A proline on an exposed strand, flanked by a tyrosine and a valine, marks this site on a deazaflavin-dependent oxidoreductase of the nitroreductase family, from the Terrabacteria group. The starting nanobody meets it with both CDR1 and CDR3. All structures and binding effects here come from computation, not experiment.

Target: MGQSQRDMRAALQRRSEIEITVKGRNSGRSYSYPVWFVLEGEALYLLPVRGTETGWYKNLRQAPTLQVRAGQQALTANVRLIEDQSRVAAIAERFREKYGASQIQTYYPLINVAVEVPLTGRPG

Starting nanobody: DVQLVESGGGVVQPGGSLRLSCVASGYGVEALDMGWYRQAPGKEREKVAHINVNLRITYADSAKGRFTISRDESKNTVYLQMNSLRPEDTAAYYCRAEDFLSGRSYWGQGTLVTVSS

Folding the sequences together gives this model.
Amino acid sequence: MGQSQRDMRAALQRRSEIEITVKGRNSGRSYSYPVWFVLEGEALYLLPVRGTETGWYKNLRQAPTLQVRAGQQALTANVRLIEDQSRVAAIAERFREKYGASQIQTYYPLINVAVEVPLTGRPG
Amino acid sequence: DVQLVESGGGVVQPGGSLRLSCVASGYGVEALDMGWYRQAPGKEREKVAHINVNLRITYADSAKGRFTISRDESKNTVYLQMNSLRPEDTAAYYCRAEDFLSGRSYWGQGTLVTVSS
Repeated sequence: MGQSQRDMRAALQRRSEIEITVKGRNSGRSYSYPVWFVLEGEALYLLPVRGTETGWYKNLRQAPTLQVRAGQQALTANVRLIEDQSRVAAIAERFREKYGASQIQTYYPLINVAVEVPLTGRPG
Repeated sequence: DVQLVESGGGVVQPGGSLRLSCVASGYGVEALDMGWYRQAPGKEREKVAHINVNLRITYADSAKGRFTISRDESKNTVYLQMNSLRPEDTAAYYCRAEDFLSGRSYWGQGTLVTVSS
């Protein structure tokens, strides 16, 4: 995964917003969602804007697979759902550092879960 | 990107009801601030109802108590239930979606509502 992971990392480093695509738990249809993210180590992290009540988060609980698109780069990965509150708080602090505390307060009224997306997923 | 398709407009008598639907494709509606706007001939387009990503709802004064906006994520649809319709509600009704992260907005092509005796 050297070149495609490096290409995805480069794309992520240049962007403030990416798209995720998640399969709907009721319809079976996939929908895309523009999201913010932070990159750390070999993974990116997402905060669902309504925490555990966020629809695409609920979809991931049923089927923990999503596609990430950053520009021309795409990756499909199995994700990990992070419910440990100390880890969630640390991720939220990284979001505040990247996007500003005022922006996070405005757009994230409930932060009780995070999603880890490994960059080691398959291209496409 | 998202495409929005409105439906449910038509001709109805004063006091009647209509339910407008806005079906989104591409983006999931929970990631979008969604709203209904209307424009009568010769008038400016005005907001009627709005539901944000956090489910906070606002209404124009002319709609309060008569109209209800709702969101069904499983059908990727936003609705406007319009009750106690009046002739002054006659307008083209438009669905609008906004990606609050980028500020980009998207409009449907509209559905006509005519309230006449």

Numbering is sequential along each chain, not an antibody scheme. Each design is made from and compared with the parent, the best design so far.

## Design 1

The binder changes L to Q at position 55 (CDR2) and D to E at position 99 (CDR3). L55 packs against target R50, while D99 touches target P34 near the like-charged E17. The pair is predicted to destabilize the complex greatly and is dropped. No reliable pose emerges, and either mutation could be responsible.

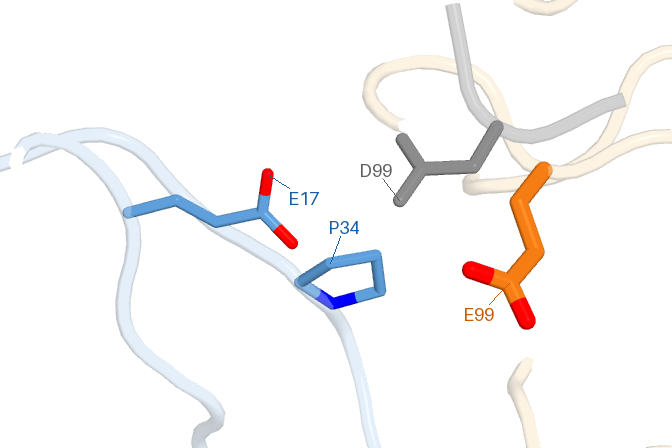
D to E at position 99 beside target E17 and P34, with the old side chain gray, the new one orange and target residues blue. Only one of the repeated predictions is pictured each time, with dashes for its possible hydrogen bonds; the description keeps to bonds found in a majority of the models.

## Design 2

This design combines G to F at position 28 (CDR1) with F to L at position 100 (CDR3). G28 hydrogen-bonds backbone to backbone with target S32, and F100 rests on target Y107. A large destabilization is predicted, so the parent stays. The binder's placement becomes uncertain, leaving the two effects unresolved.

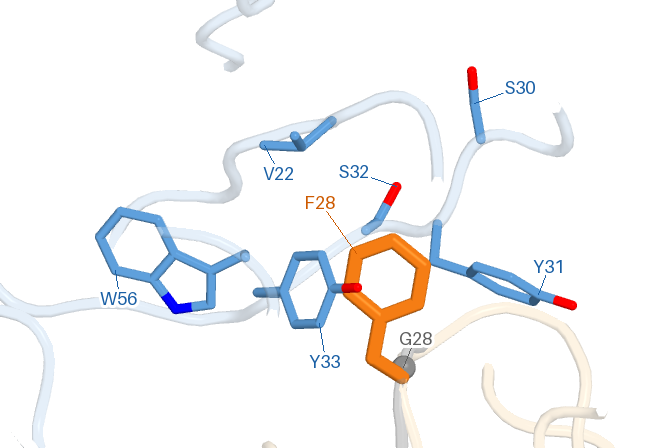
G to F at position 28, laid onto the parent's pose, with target Y31, S32 and Y33.

## Design 3

F to L at position 100 now comes alone, replacing the ring that meets target Y107. It too is predicted to destabilize the complex severely and is discarded. There is no dependable pose, but leucine probably cannot replace a flat aromatic face. This mutation could account for design 2 without any harm from F28.

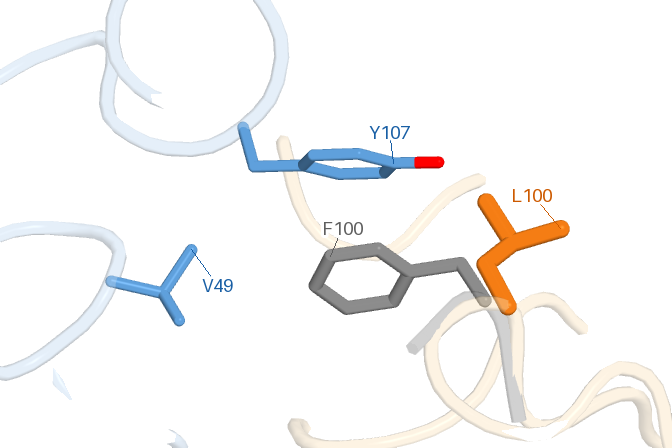
F to L at position 100, with target V49 and Y107.

## Design 4

The mutation is N to H at position 54, where CDR2 touches target P109. It is predicted to stabilize the complex greatly, and this design becomes the parent. H54 keeps the P109 contact, packs against target Y107 and hydrogen-bonds to its backbone. The imidazole likely suits this spot by offering both a ring and polar nitrogens.

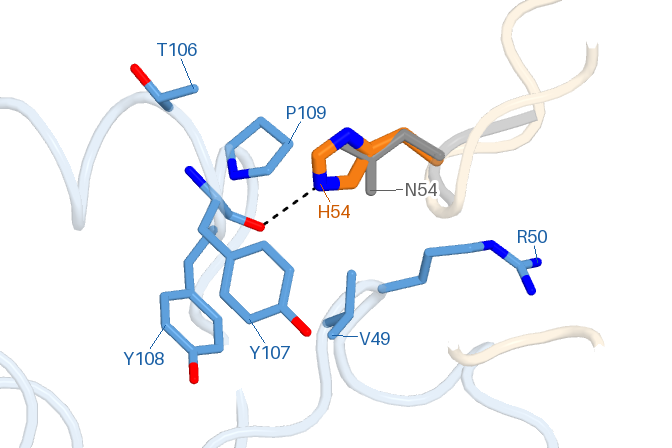
N to H at position 54, with target T106, Y107, Y108 and P109.

## Design 5

G to R at position 103 adds a side chain where CDR3 has no lasting target contact. The prediction is a less stable complex, and G103 stays. R103 does hydrogen-bond to target Y107, so the contacts do not explain the loss.

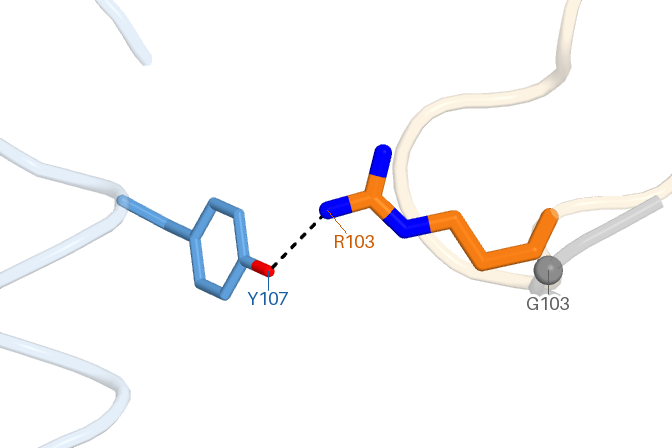
G to R at position 103, with target Y107.

## Design 6

CDR1 takes G to R at position 28 and E to D at position 30. G28 pairs with the target S32 backbone; E30 packs on target Y33 and G55 and hydrogen-bonds to the backbone of G55 and W56. Together they are predicted to destabilize the complex sharply, and neither is kept. No trustworthy pose results. Arginine may disturb the backbone pairing, or aspartate may hold its charge short of any partner.

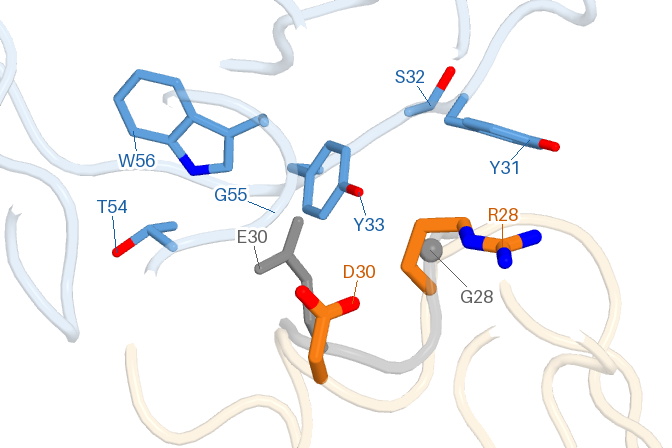
G to R at position 28 and E to D at position 30, with target S32, Y33, G55 and W56.

## Design 7

A to E at position 31 replaces a CDR1 methyl group lying against target Y33 and P34. The complex is predicted to be far less stable, so the parent stands. E31 touches target Y33, V49 and W56 and hydrogen-bonds to W56, while binder E73 gains a salt bridge with target R50. However, position 31 and binder L101 both lose P34. Burying a charge among largely nonpolar residues probably outweighs the new bonds.

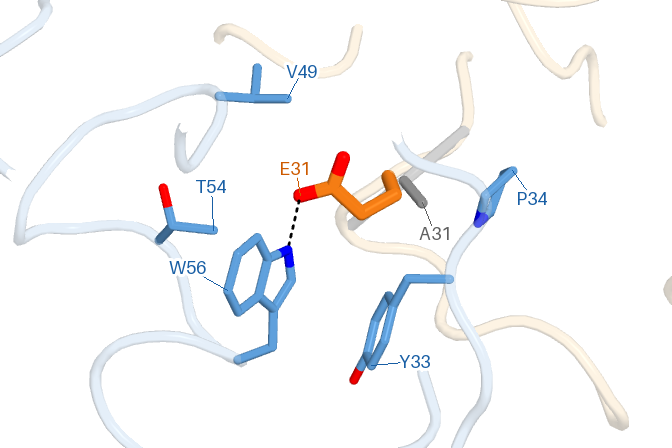
A to E at position 31, with target Y33, P34, V49 and W56.

## Design 8

Here A to F at position 31 accompanies V to M at position 53 (CDR2). A31 sits on target Y33 and P34, and V53 on target V49. These mutations are predicted to destabilize the complex heavily and are dropped. No convincing pose is found; crowding by either larger side chain is plausible.

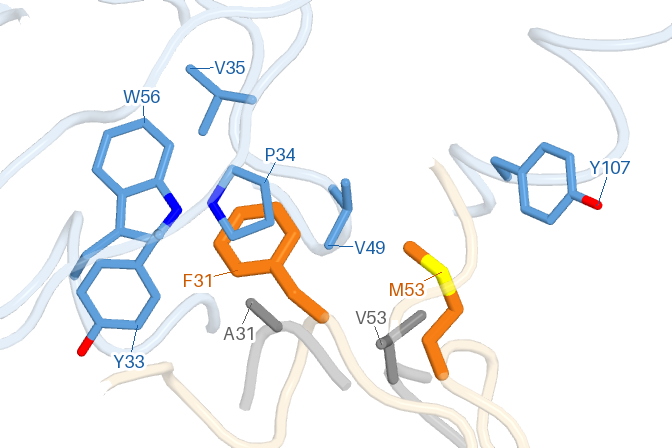
A to F at position 31 and V to M at position 53, with target Y33, P34 and V49.

## Design 9

CDR3 changes D to V at position 99 and L to T at position 101. D99 touches target P34 near E17, and L101 packs on target E17, P34, V35, W36 and Y107. The pair is predicted to stabilize the complex, giving a new parent.

V99 retains P34. T101 packs on E17, V35 and W36, hydrogen-bonds to E17 and makes a backbone hydrogen bond with W36. Binder F100 also gains target W36 and Y108. Removing a repelling charge and offering E17 a hydroxyl may both help, though neither is tested alone.

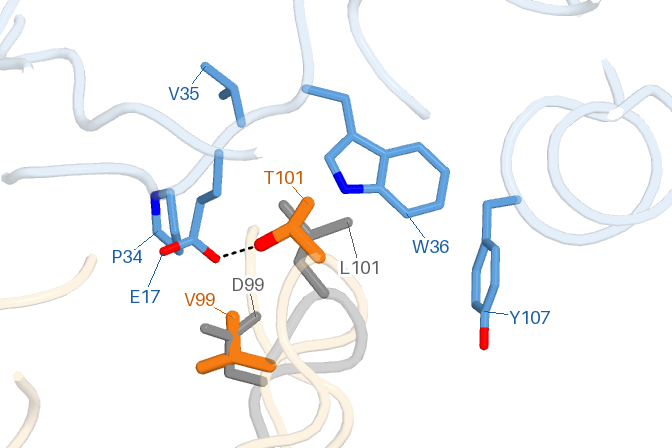
D to V at position 99 and L to T at position 101, with target E17, P34, V35 and W36.

## Design 10

F to Y at position 100 is paired with G to R at position 103. F100 lies against target W36, V49, Y107 and Y108, whereas G103 has no regular partner. Predicted stability is essentially unchanged, and the parent stays. Y100 keeps only V49 and Y107, and R103 hydrogen-bonds to Y107. Binder E30 gains a salt bridge with target R50, but H54 loses its bond to the Y107 backbone. Gains and losses may cancel.

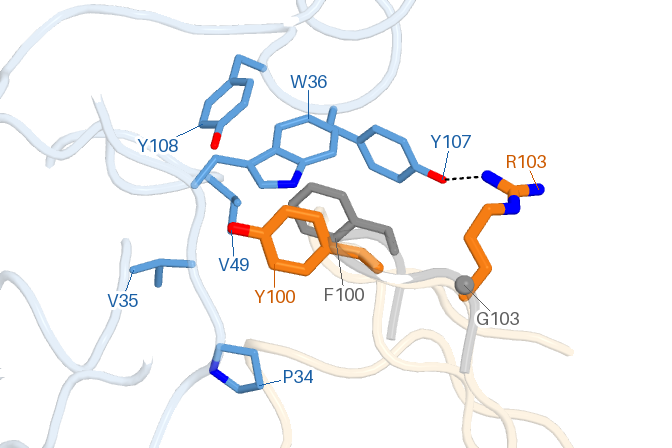
F to Y at position 100 and G to R at position 103, with target W36, V49, Y107 and Y108.

## Design 11

L to V at position 55 shortens the side chain against target R50. It is predicted to leave stability about the same and is not adopted. V55 still touches R50, suggesting that a smaller nonpolar group suffices. New hydrogen bonds between binder S102 and target E17 bring no evident benefit.

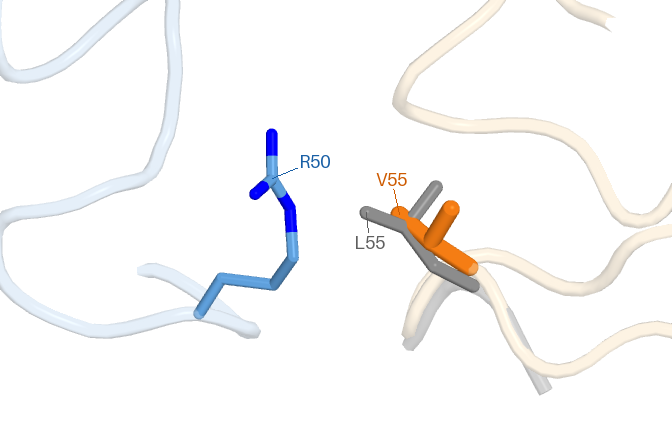
L to V at position 55, with target R50.

## Design 12

A to S at position 31 adds a hydroxyl beside target Y33 and P34. No appreciable change in stability is predicted, so A31 remains. S31 touches only Y33, and is probably tolerated because it is small and uncharged.

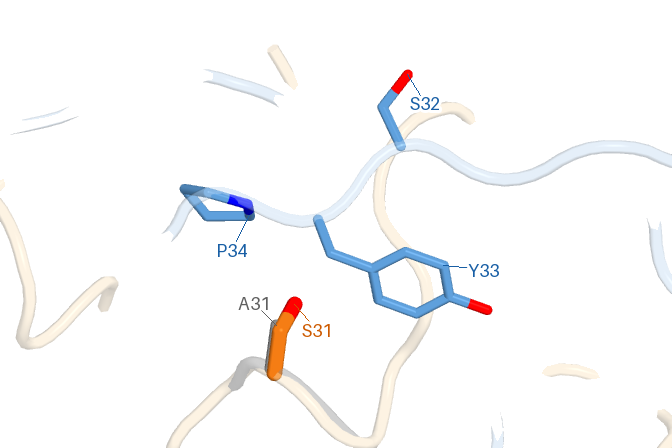
A to S at position 31, with target S32, Y33 and P34.

## Design 13

V to I at position 53 enlarges the residue resting on target V49. The complex is predicted to be about as stable as before, and V53 stays. I53 keeps V49, while binder F100 loses target W36 and Y108, which suggests those contacts are not essential.

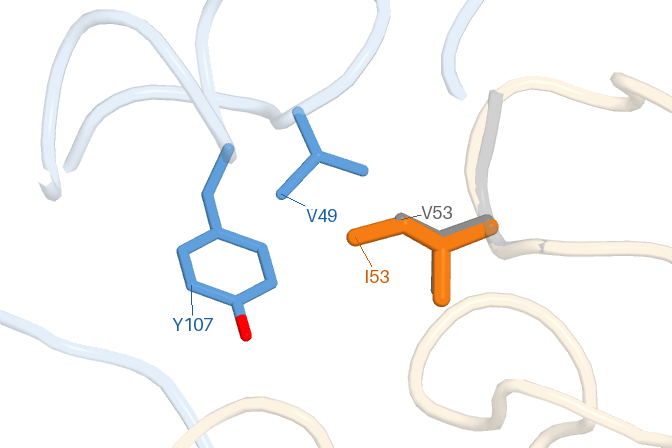
V to I at position 53, with target V49 and Y107.

## Design 14

This design joins E to S at position 30 with A to S at position 31. E30 packs on target Y33, T54 and G55 and bonds to the G55 and W56 backbone; A31 touches target Y33 and P34. The combination is predicted to stabilize the complex and becomes the parent.

S30 touches only Y33, while S31 keeps both partners and hydrogen-bonds to the P34 backbone. Binder H54 switches its backbone partner from target Y107 to T106, binder E73 bonds to the target G55 backbone, and F100 loses target Y108. Since S31 alone is neutral, the gain seems to require S30, perhaps because a small, uncharged residue lets CDR1 settle against the strand.

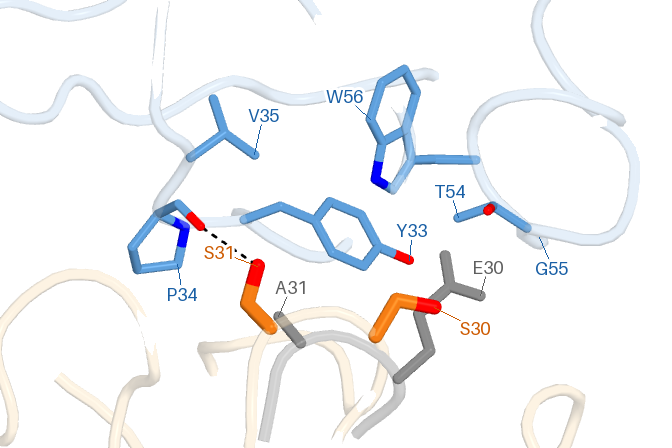
E to S at position 30 and A to S at position 31, with target Y33, P34, G55 and W56.

## Design 15

The mutations are G to T at position 26 (CDR1) and F to Y at position 100. G26 pairs with the target S32 backbone, and F100 packs on target W36, V49 and Y107. They are predicted neither to stabilize nor to destabilize the complex, so the parent stays. T26 preserves the pairing, which needs no side chain. Y100 keeps the packing and adds a hydrogen bond to target Y108, without apparent gain.

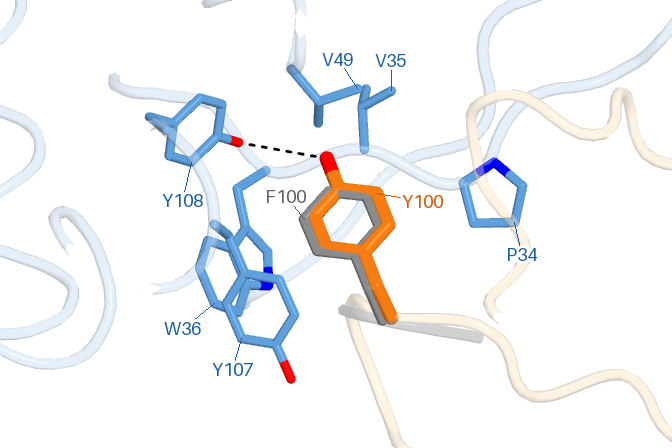
F to Y at position 100, with target W36, V49, Y107 and Y108.

## What the target favors

Design 14 is best overall, with a confidently modelled interface and far greater predicted stability than the start. It carries S30, S31, H54, V99 and T101.

Final nanobody: DVQLVESGGGVVQPGGSLRLSCVASGYGVSSLDMGWYRQAPGKEREKVAHINVHLRITYADSAKGRFTISRDESKNTVYLQMNSLRPEDTAAYYCRAEVFTSGRSYWGQGTLVTVSS

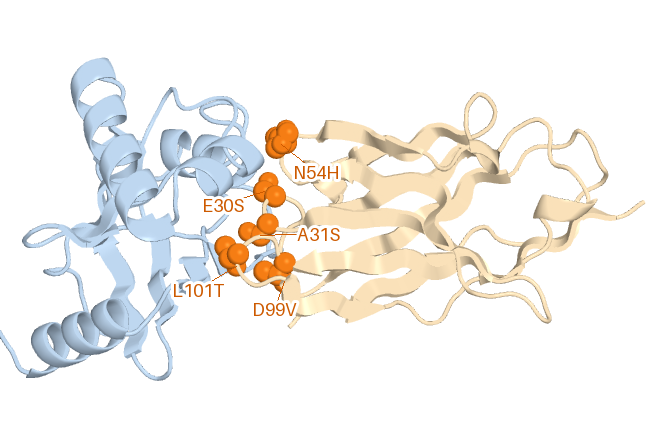
The whole final complex, with the target pale blue, the binder pale orange and the side chains that differ from the start as orange spheres.

The predictions favor a CDR1 that lies along target S32, Y33 and P34, with backbone pairing from positions 26 and 28, Y27 bonded to target E19, and small, uncharged residues at 30 and 31. In CDR2 they favor histidine at 54, against target Y107 and P109, and accept branched nonpolar residues at 53 and 55. In CDR3 they favor an aromatic ring at 100, facing target V49 and Y107, and valine at 99 together with threonine at 101 near target E17.

They argue against leucine at 100, glutamate at 31 and arginine alone at 103. Bulky residues at 28 and phenylalanine at 31 are suspect, though tested only alongside other mutations. An added hydrogen bond does not by itself ensure greater predicted stability.